Client: The target is a DUF1801 domain-containing protein from Methanobacteriales, possibly one domain of a longer protein. The binder is an antibody Fv, a heavy chain (H:) paired with a light chain (L:), and each chain is numbered sequentially from its first residue.
Target sequence: MAERVKLDEYLGDYPRDIQILSRKLRDLILDIEPEFDEVIRWNNLTYGRGKMLMAIVIHKKHLNLEFANGRSLVESGFPLEGTGKNLRHLKILTEPDLESDLLRKIIKKIHRNRFK
Starting design, heavy and light chains: VH: QVQLVQSGAEVKKPGESLKISCKGSGYRFIQYNIGWVRQKPGKGLEWVGIIAPFNAETRYSPSFQGLVTFSADKSSSTAYLQWSSLQASDTAIYYCARRFGSSPDFGYDVWGQGTTVTVSS VL: QSVLTQPPSASGTPGQRVTISCSGGSSNIGDNDVNWYQQLPATAPKLLIYNNNKRPSGVSDRFSGSKSGTSASLAISGLQSVDEADYFCAAWDDSLEALLFGGGTKLTVL

Predicted complex (target, then binder):
Amino acid sequence: MAERVKLDEYLGDYPRDIQILSRKLRDLILDIEPEFDEVIRWNNLTYGRGKMLMAIVIHKKHLNLEFANGRSLVESGFPLEGTGKNLRHLKILTEPDLESDLLRKIIKKIHRNRFK
Amino acid sequence: QVQLVQSGAEVKKPGESLKISCKGSGYRFIQYNIGWVRQKPGKGLEWVGIIAPFNAETRYSPSFQGLVTFSADKSSSTAYLQWSSLQASDTAIYYCARRFGSSPDFGYDVWGQGTTVTVSS
Amino acid sequence: QSVLTQPPSASGTPGQRVTISCSGGSSNIGDNDVNWYQQLPATAPKLLIYNNNKRPSGVSDRFSGSKSGTSASLAISGLQSVDEADYFCAAWDDSLEALLFGGGTKLTVL
């Protein structure tokens, strides 16, 4: 069975808008990829199978959705931010950002790339 | 007010054990990672390692691996740095600091006042 | 490379612009962001710059950071006597899996 985090404990007393945004983004990820494990790594919600493929990173007023293969995704044409070796991210400020076709495409691409 | 308050100065002999503390207040303790930084007298800053208090995940600098142990107590909002056997070369000020981001690339935005550890025979 | 290289000292007069360099390698500054810390005498370090060029709330815009290749620079414009301190750069190193600090630069305001 896929692993899950007790979100009430993890999210605690974060601002209400951040909690709502986090739960919705997590639900979107797991709806697209129900076989992903949800595990805490370095205080982030991480998602993947066997290793981290993406993470929800909570900031004061927004979320970043981070991608472990982010450089590869940028090379494939996805408009992601970040300057590190492989990590790239997409900033999520408001609930409408969660309805992006871009976001859905990225999440599905990550899974397919991992399994060929 | 967000702050980290560290335990008081320690004077020890080589071979003795020691556990120093770092108590966070004014914020949700388990939501941030706590780093430890050493500064020897007259020298620069050295990263000792980091702990994520939510699940006690740790990473040690290679220079400190096996020499120190981190722990955290969520109920008291306190992180700990511990030696099983101090050496004279451990004489330094030890800072705890909060990392305000999830990535190693983020900085340490809140620092404790430091704990001076003196190890001499 | 196990430590980032900074000049041991720098100086300037009030009102001047001073830069402090930080040199590393491909596995640290080349691949990862640089942070800068100020340490006033007998105090804990204070974060001045993170993610190469961003300032935390409450840090004067007289402080700015930049990065090019495997080197980074902290600039202090409108130098003031209160800027007299030690300054440290920091960057994660992928090979060591550790945070590296520079050796520090003592800034004197003449």
How does the starting design sit on the target?

Consultant: Everything here, structures and binding effects alike, is computed; nothing has been measured. In the model, the heavy chain does most of the work.

Its first loop, CDR-H1, lies along the target's 9–14 stretch and Asn43. The H:Arg28 side chain pairs with the target's Asp13 and hydrogen-bonds to the backbone of Tyr10, while H:Ile30 and H:Gln31 use their own backbones to bond Asn43. H:Asn33 reaches the backbone of the target's Trp42.

The second loop, CDR-H2, covers that Trp42. H:Ile50, H:Ala52 and H:Arg59 pack on it, H:Phe54 packs on Glu9, Tyr10 and Ile40, and H:Glu57 forms a salt bridge with Arg41. In CDR-H3, H:Ser102 packs on Asn44. The light chain adds a smaller patch through CDR-L1: L:Asp31 at the target's Lys85 and L:Asp33 at Thr83.

Client: The first trial pairs H:I30V in CDR-H1 with H:I50T in CDR-H2. Rate the pair: does it help, hurt, or make no difference?

Consultant: It hurts, by prediction, so the parent sequence stays as it is. H:Ile30 bonds the target's Asn43 through its backbone, and H:Ile50 packs on Trp42. The model doesn't place either replacement with confidence, so the new contacts are unknown. Threonine is more polar than isoleucine and may suit the face of Trp42 less well, but the trial doesn't separate the two changes.

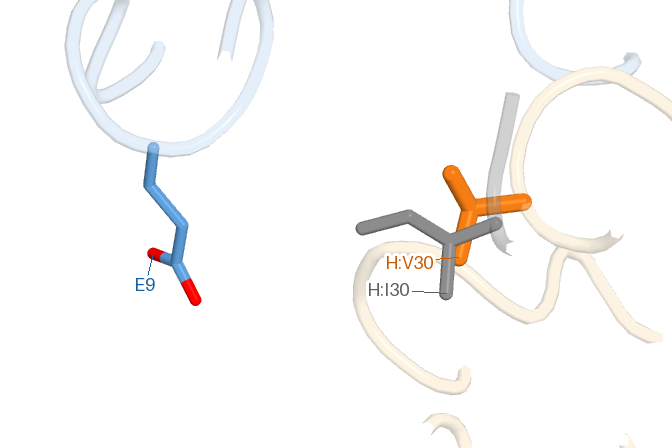
H:I30V in close-up, with the old side chain gray, the new one orange and the target's Glu9 blue. In every panel, a dashed line is a polar contact in that particular model; only those that persist from model to model count as bonds in the text.

Client: Next come H:Y32V in CDR-H1 and L:D31E in CDR-L1. Is predicted binding increased, decreased, or unchanged?

Consultant: About unchanged, and the parent sequence is kept. H:Tyr32 only grazes the target's Asn43, and valine does the same. L:Asp31 packs on Lys85 and shares a backbone-to-backbone hydrogen bond with it; glutamate keeps the packing but loses that bond. Elsewhere H:Gln31 gains a bond to the target's Tyr14, while H:Asn33 loses its bond to the Trp42 backbone. Glutamate keeps the negative charge beside Lys85, which may be why the swap is tolerated.

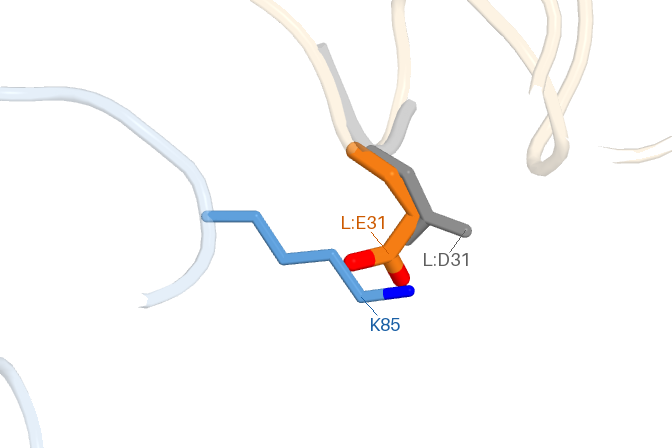
L:D31E beside the target's Lys85, with the old binder laid onto the new pose.

Client: The next trial combines H:Y32L with H:E57W in CDR-H2. Does this variant outperform the parent sequence?

Consultant: No, it is predicted to underperform, and neither change is carried forward. H:Glu57 has a central job: a salt bridge with the target's Arg41, a side-chain bond to the Trp42 backbone, and packing on both residues. Tryptophan has no charge to offer Arg41, a likely part of the loss. The variant's own contacts can't be read with confidence, and H:Y32L may contribute too.

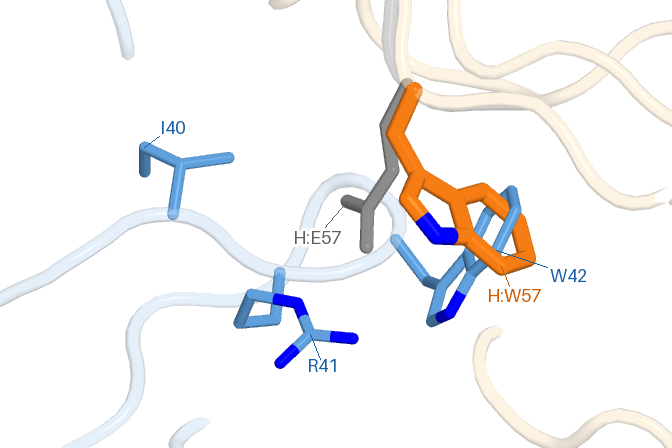
H:E57W near the target's Ile40, Arg41 and Trp42, with the variant laid onto the earlier design's pose.

Client: Now H:R28G together with H:Y32L, both in CDR-H1. Gain, loss, or neutral?

Consultant: A predicted loss; the parent sequence stands. H:Arg28 holds the target's Asp13 by a salt bridge and the Tyr10 backbone by a hydrogen bond. Glycine has no side chain, so it can make neither contact. That probably matters, though H:Y32L is present again and its share is unknown.

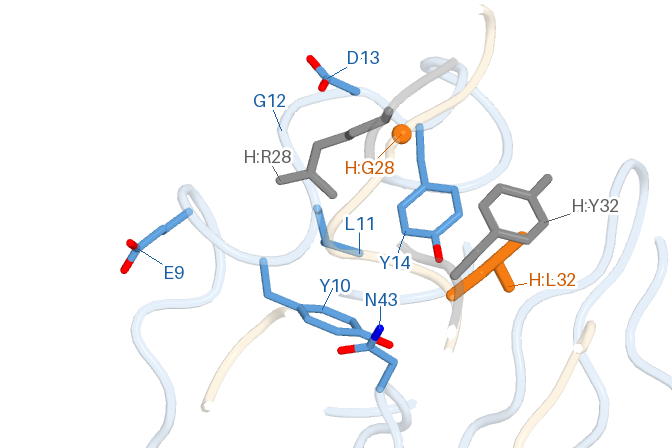
H:R28G and H:Y32L near target residues including Tyr10, Asp13 and Asn43.

Client: The next trial is a single change, H:I30R in CDR-H1. Does it lose affinity for the target?

Consultant: No, it is predicted to gain affinity, and H:I30R becomes part of the parent sequence. The isoleucine contributed only its backbone bond to Asn43. Arginine keeps that bond and adds a salt bridge and packing with the target's Asp13, plus a side-chain bond to the Glu9 backbone. H:Arg28 shifts in response, giving up its salt bridge and its Tyr10 bond to pack on Asp13 and bond that residue's backbone. The likely reason for the gain is the new positive charge facing an acidic residue, and since nothing else changed, the credit belongs to position 30.

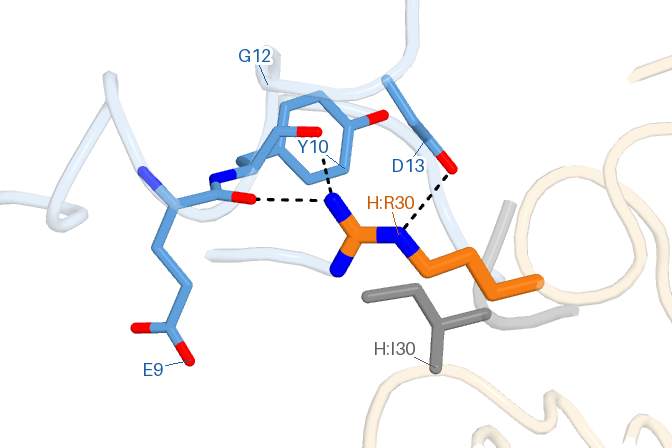
H:I30R near the target's Glu9, Tyr10, Gly12 and Asp13.

Client: On that new parent sequence, H:R30H is combined with H:E57F. How does the pair rate?

Consultant: It hurts, and the predicted drop is large. Both changes are dropped. H:Arg30 has its salt bridge to the target's Asp13 at stake, and H:Glu57 has its own to Arg41. Phenylalanine carries no charge and histidine is often neutral, so both charge pairings are probably weakened or lost. The model gives no reliable placement for either new side chain, and the damage can't be divided between them.

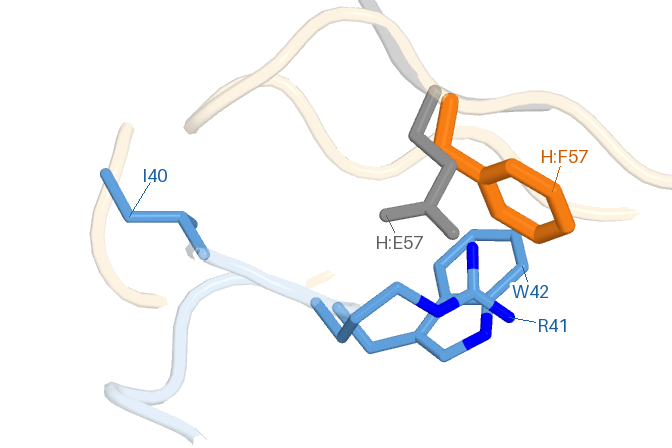
H:E57F near the target's Ile40, Arg41 and Trp42, with the variant laid onto the earlier design's pose.

Client: The next trial makes two changes in CDR-H1, H:R28T and H:Q31H. How would you classify the effect on binding?

Consultant: Increased, according to the prediction, and both changes join the parent sequence. H:Thr28 now only brushes the target's Asp13, where arginine had packed and bonded. H:His31 keeps the backbone bond to Asn43 and the packing on Tyr14 that glutamine had, then adds packing on Asp13 and a side-chain bond to the Gly12 backbone. Nearby, H:Arg30 also bonds the Gly12 backbone, and H:Lys74 forms a salt bridge with the target's Glu9. With H:Arg30 already facing Asp13, a second arginine at 28 may be dispensable. The trial doesn't show which change brings the gain.

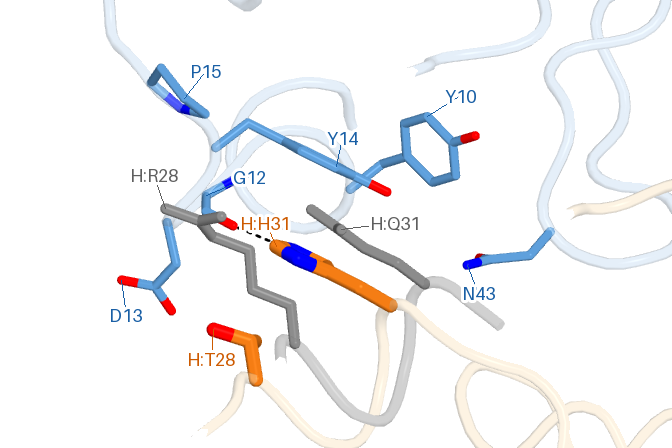
H:Q31H and H:R28T near target residues including Gly12, Asp13, Tyr14 and Asn43.

Client: H:R30K is tried alone. Does it outperform the parent sequence?

Consultant: No, the two are predicted to perform about alike, so arginine stays. Lysine keeps the salt bridge to the target's Asp13 and the backbone bond to Asn43. The side-chain bond to the Gly12 backbone goes, as do H:His31's bond to that same backbone, H:Phe54's packing on Glu9 and the H:Lys74 salt bridge. That so many losses cost so little suggests that the positive charge at position 30 is what counts most.

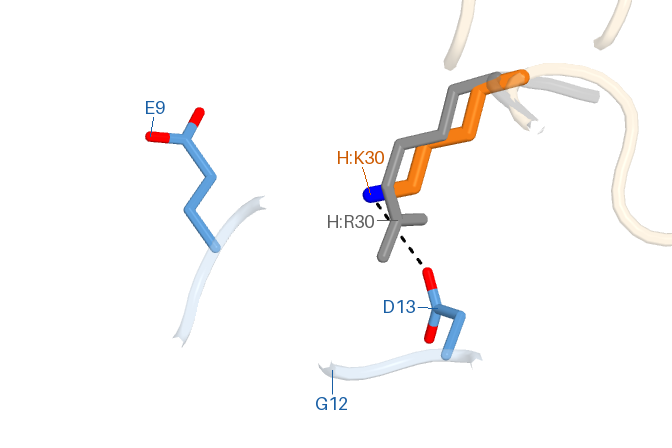
H:R30K near the target's Glu9, Gly12 and Asp13.

Client: Next, H:H31R is paired with H:E57V. Gain, loss, or neutral?

Consultant: Loss, and a large one by prediction. The parent sequence is unchanged. H:His31 contacts the target's Gly12, Asp13, Tyr14 and Asn43, while H:Glu57 pairs with Arg41 and bonds Trp42. Valine is uncharged and can't replace the salt bridge, which probably accounts for some of the drop. How the arginine at 31 behaves is unclear, because the model isn't confident of its position.

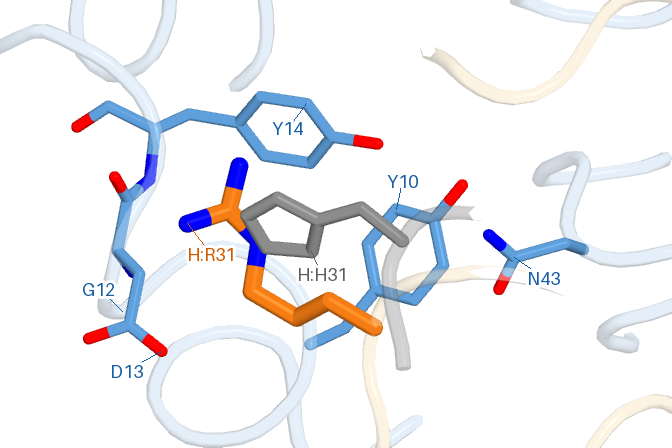
H:H31R near target residues including Gly12, Asp13, Tyr14 and Asn43.

Client: The next pair is H:N55K in CDR-H2 and H:S102R in CDR-H3. Does this variant lose affinity?

Consultant: Yes, affinity is predicted to be lost, and neither change is kept. The new side chains do find contacts. H:Lys55 packs on the target's Ile40, which asparagine only grazed. H:Arg102 replaces serine's bond to Asn44 with bonds to Tyr14 and the Asn43 backbone, and packs on Asn43, Asn44 and Val57. Other contacts vanish, though: H:Asn33 to the Trp42 backbone, H:Glu57's salt bridge to Arg41, and H:Lys74's to Glu9. Perhaps the bulk of the new side chains disturbs better contacts nearby.

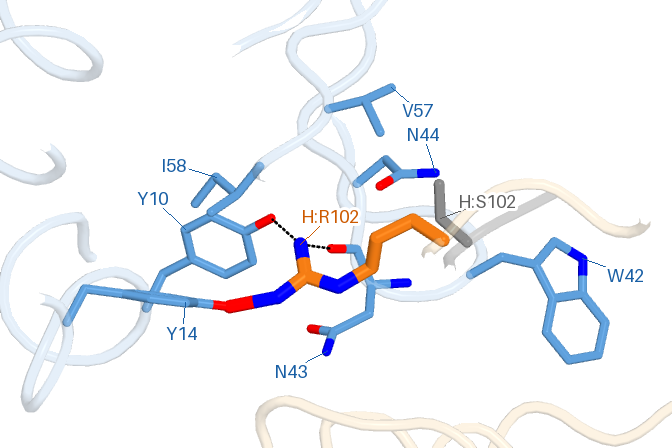
H:S102R near target residues including Tyr14, Asn43, Asn44 and Val57.

Client: Still in CDR-H3, H:S103E comes with H:P104L. Does the pair help, hurt, or do neither?

Consultant: It helps, by prediction, and both changes enter the parent sequence. Neither original residue had a steady contact with the target. H:Glu103 now packs on Trp42, and H:Leu104 lightly touches Leu87. L:Asn52, in CDR-L2, gains a bond to Thr83. There are costs: H:Phe54 leaves Glu9, the H:Lys74 salt bridge goes, and H:Asp105 ends up near the target's like-charged Glu66. The added contact with Trp42 may outweigh these, but the two changes remain unseparated.

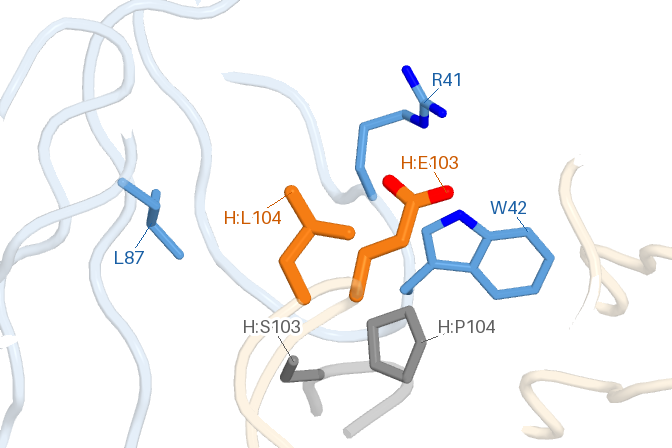
H:S103E and H:P104L near the target's Arg41, Trp42 and Leu87.

Client: H:S102G is now combined with L:N32Y in CDR-L1. Increased, decreased, or unchanged?

Consultant: Decreased, with a large predicted drop, so both are set aside. In the current parent sequence H:Ser102 packs on the target's Val57 and hydrogen-bonds to Glu66. Glycine, lacking a side chain, leaves only light touches on Val57 and Asn44. Position 32 of the light chain has no steady contact before or after. H:Phe54 regains Glu9, and two close pairs of like charges move apart, so the contacts don't fully explain so large a drop.

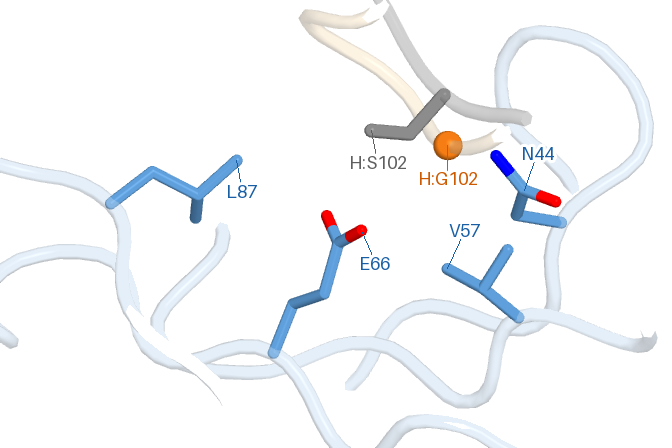
H:S102G near the target's Asn44, Val57, Glu66 and Leu87.

Client: H:S102R returns, this time with L:D33Y in CDR-L1. Does it outperform the parent sequence?

Consultant: No, it is predicted to underperform, and the parent sequence holds. H:Arg102 again bonds the target's Tyr14 and the Asn43 backbone, but serine's bond to Glu66 is gone. L:Asp33 had a hydrogen bond to Thr83, which tyrosine reduces to a light touch. H:Glu103 also leaves Trp42, and L:Asp31 loses its backbone bond with Lys85. Contacts to Glu9 return through H:Phe54 and H:Lys74 without rescuing the result. Two larger side chains may be displacing the loops around them, though the share of each is unknown.

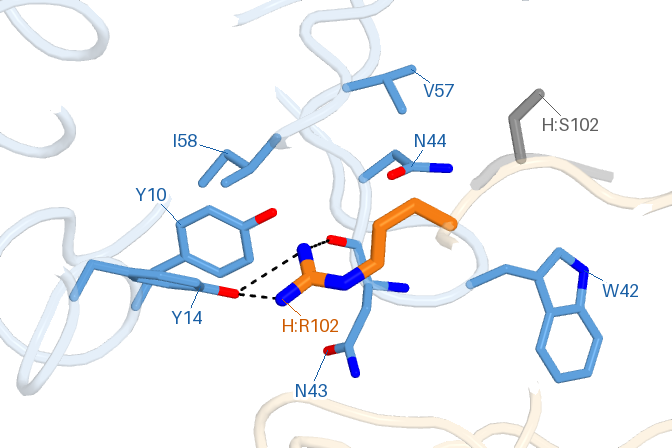
H:S102R, now on the later parent sequence, near target residues including Tyr14, Asn43 and Val57.

Client: H:G101K and H:S102G are neighbours in CDR-H3. What label does this pair get?

Consultant: Loss, as predicted, and neither change is adopted. H:Gly101 only skims the target's Asn44, Val57 and His59; lysine there bonds Tyr14 instead. H:Gly102 keeps no steady contact, so serine's packing on Val57 and bond to Glu66 both disappear. H:Glu103 also comes off Trp42, and L:Asn52 loses Thr83. Removing the serine side chain probably contributes, but the lysine can't be ruled out as a cause.

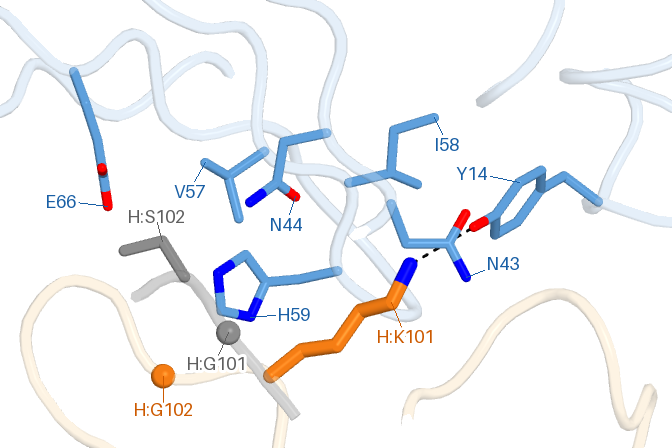
H:G101K and H:S102G near target residues including Tyr14, Asn44, Val57 and Glu66.

Client: H:A56S in CDR-H2 is tested alone. Does it lose affinity?

Consultant: No, affinity is predicted to be preserved, at about the same level, and alanine is retained. Neither residue has a steady contact with the target, which fits the small effect. H:Phe100 picks up packing on the target's His59, with no clear benefit.

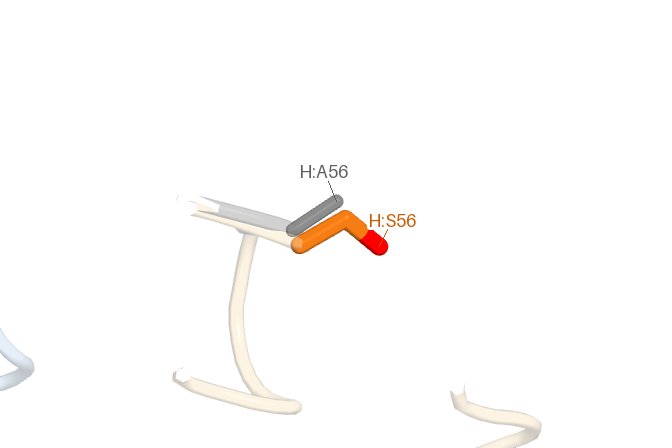
H:A56S, with no target residue close enough to be drawn.

Client: Which design is best overall, then, and what does it carry?

Consultant: The best is the parent sequence as it stands after H:S103E and H:P104L. It also carries H:I30R, H:R28T and H:Q31H, and it is predicted to bind far better than the starting design.
Best design, heavy and light chains: VH: QVQLVQSGAEVKKPGESLKISCKGSGYTFRHYNIGWVRQKPGKGLEWVGIIAPFNAETRYSPSFQGLVTFSADKSSSTAYLQWSSLQASDTAIYYCARRFGSELDFGYDVWGQGTTVTVSS VL: QSVLTQPPSASGTPGQRVTISCSGGSSNIGDNDVNWYQQLPATAPKLLIYNNNKRPSGVSDRFSGSKSGTSASLAISGLQSVDEADYFCAAWDDSLEALLFGGGTKLTVL

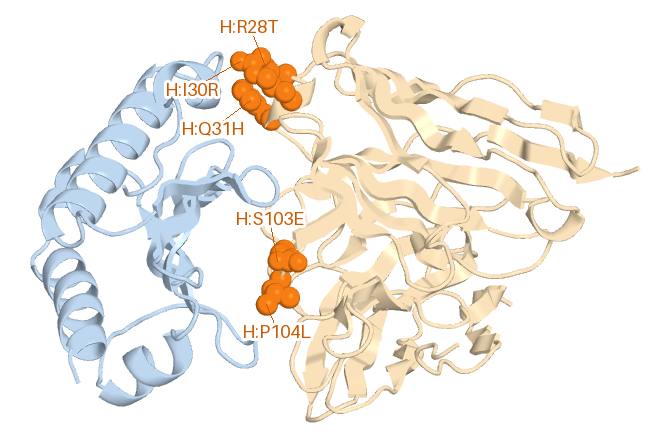
The whole final complex, target pale blue and binder pale orange, with side chains that differ from the start as orange spheres.

Client: What does this target want from a binder?

Consultant: The predictions favor a positive charge at H:30, facing the target's Asp13. Arginine improves on isoleucine there, and lysine does about as well as arginine; histidine appears only in a pair that fares far worse. Histidine at H:31 belongs to a winning pair and touches Gly12, Asp13 and Tyr14, whereas arginine there belongs to a losing one. Once H:30 is arginine, H:28 can apparently be a small threonine.

Around Trp42 and Arg41, keep glutamate at H:57. Tryptophan, phenylalanine and valine all come with losses, each alongside another change, and none can form the salt bridge. A greasy residue at H:50 looks sensible against Trp42, though threonine was tried only in a pair.

In CDR-H3, keep the small, polar serine at H:102, since both glycine and arginine appear only in losing pairs. Glutamate at H:103 with leucine at H:104 is favored as a combination.

On the light chain, an acidic residue at L:31 suits Lys85, and aspartate at L:33 can bond Thr83, where tyrosine does not. H:56 seems free to vary between alanine and serine. Above all, avoid giving up the charge pairs with Asp13 and Arg41, and don't assume that a bulkier side chain with more contacts of its own will improve the whole interface.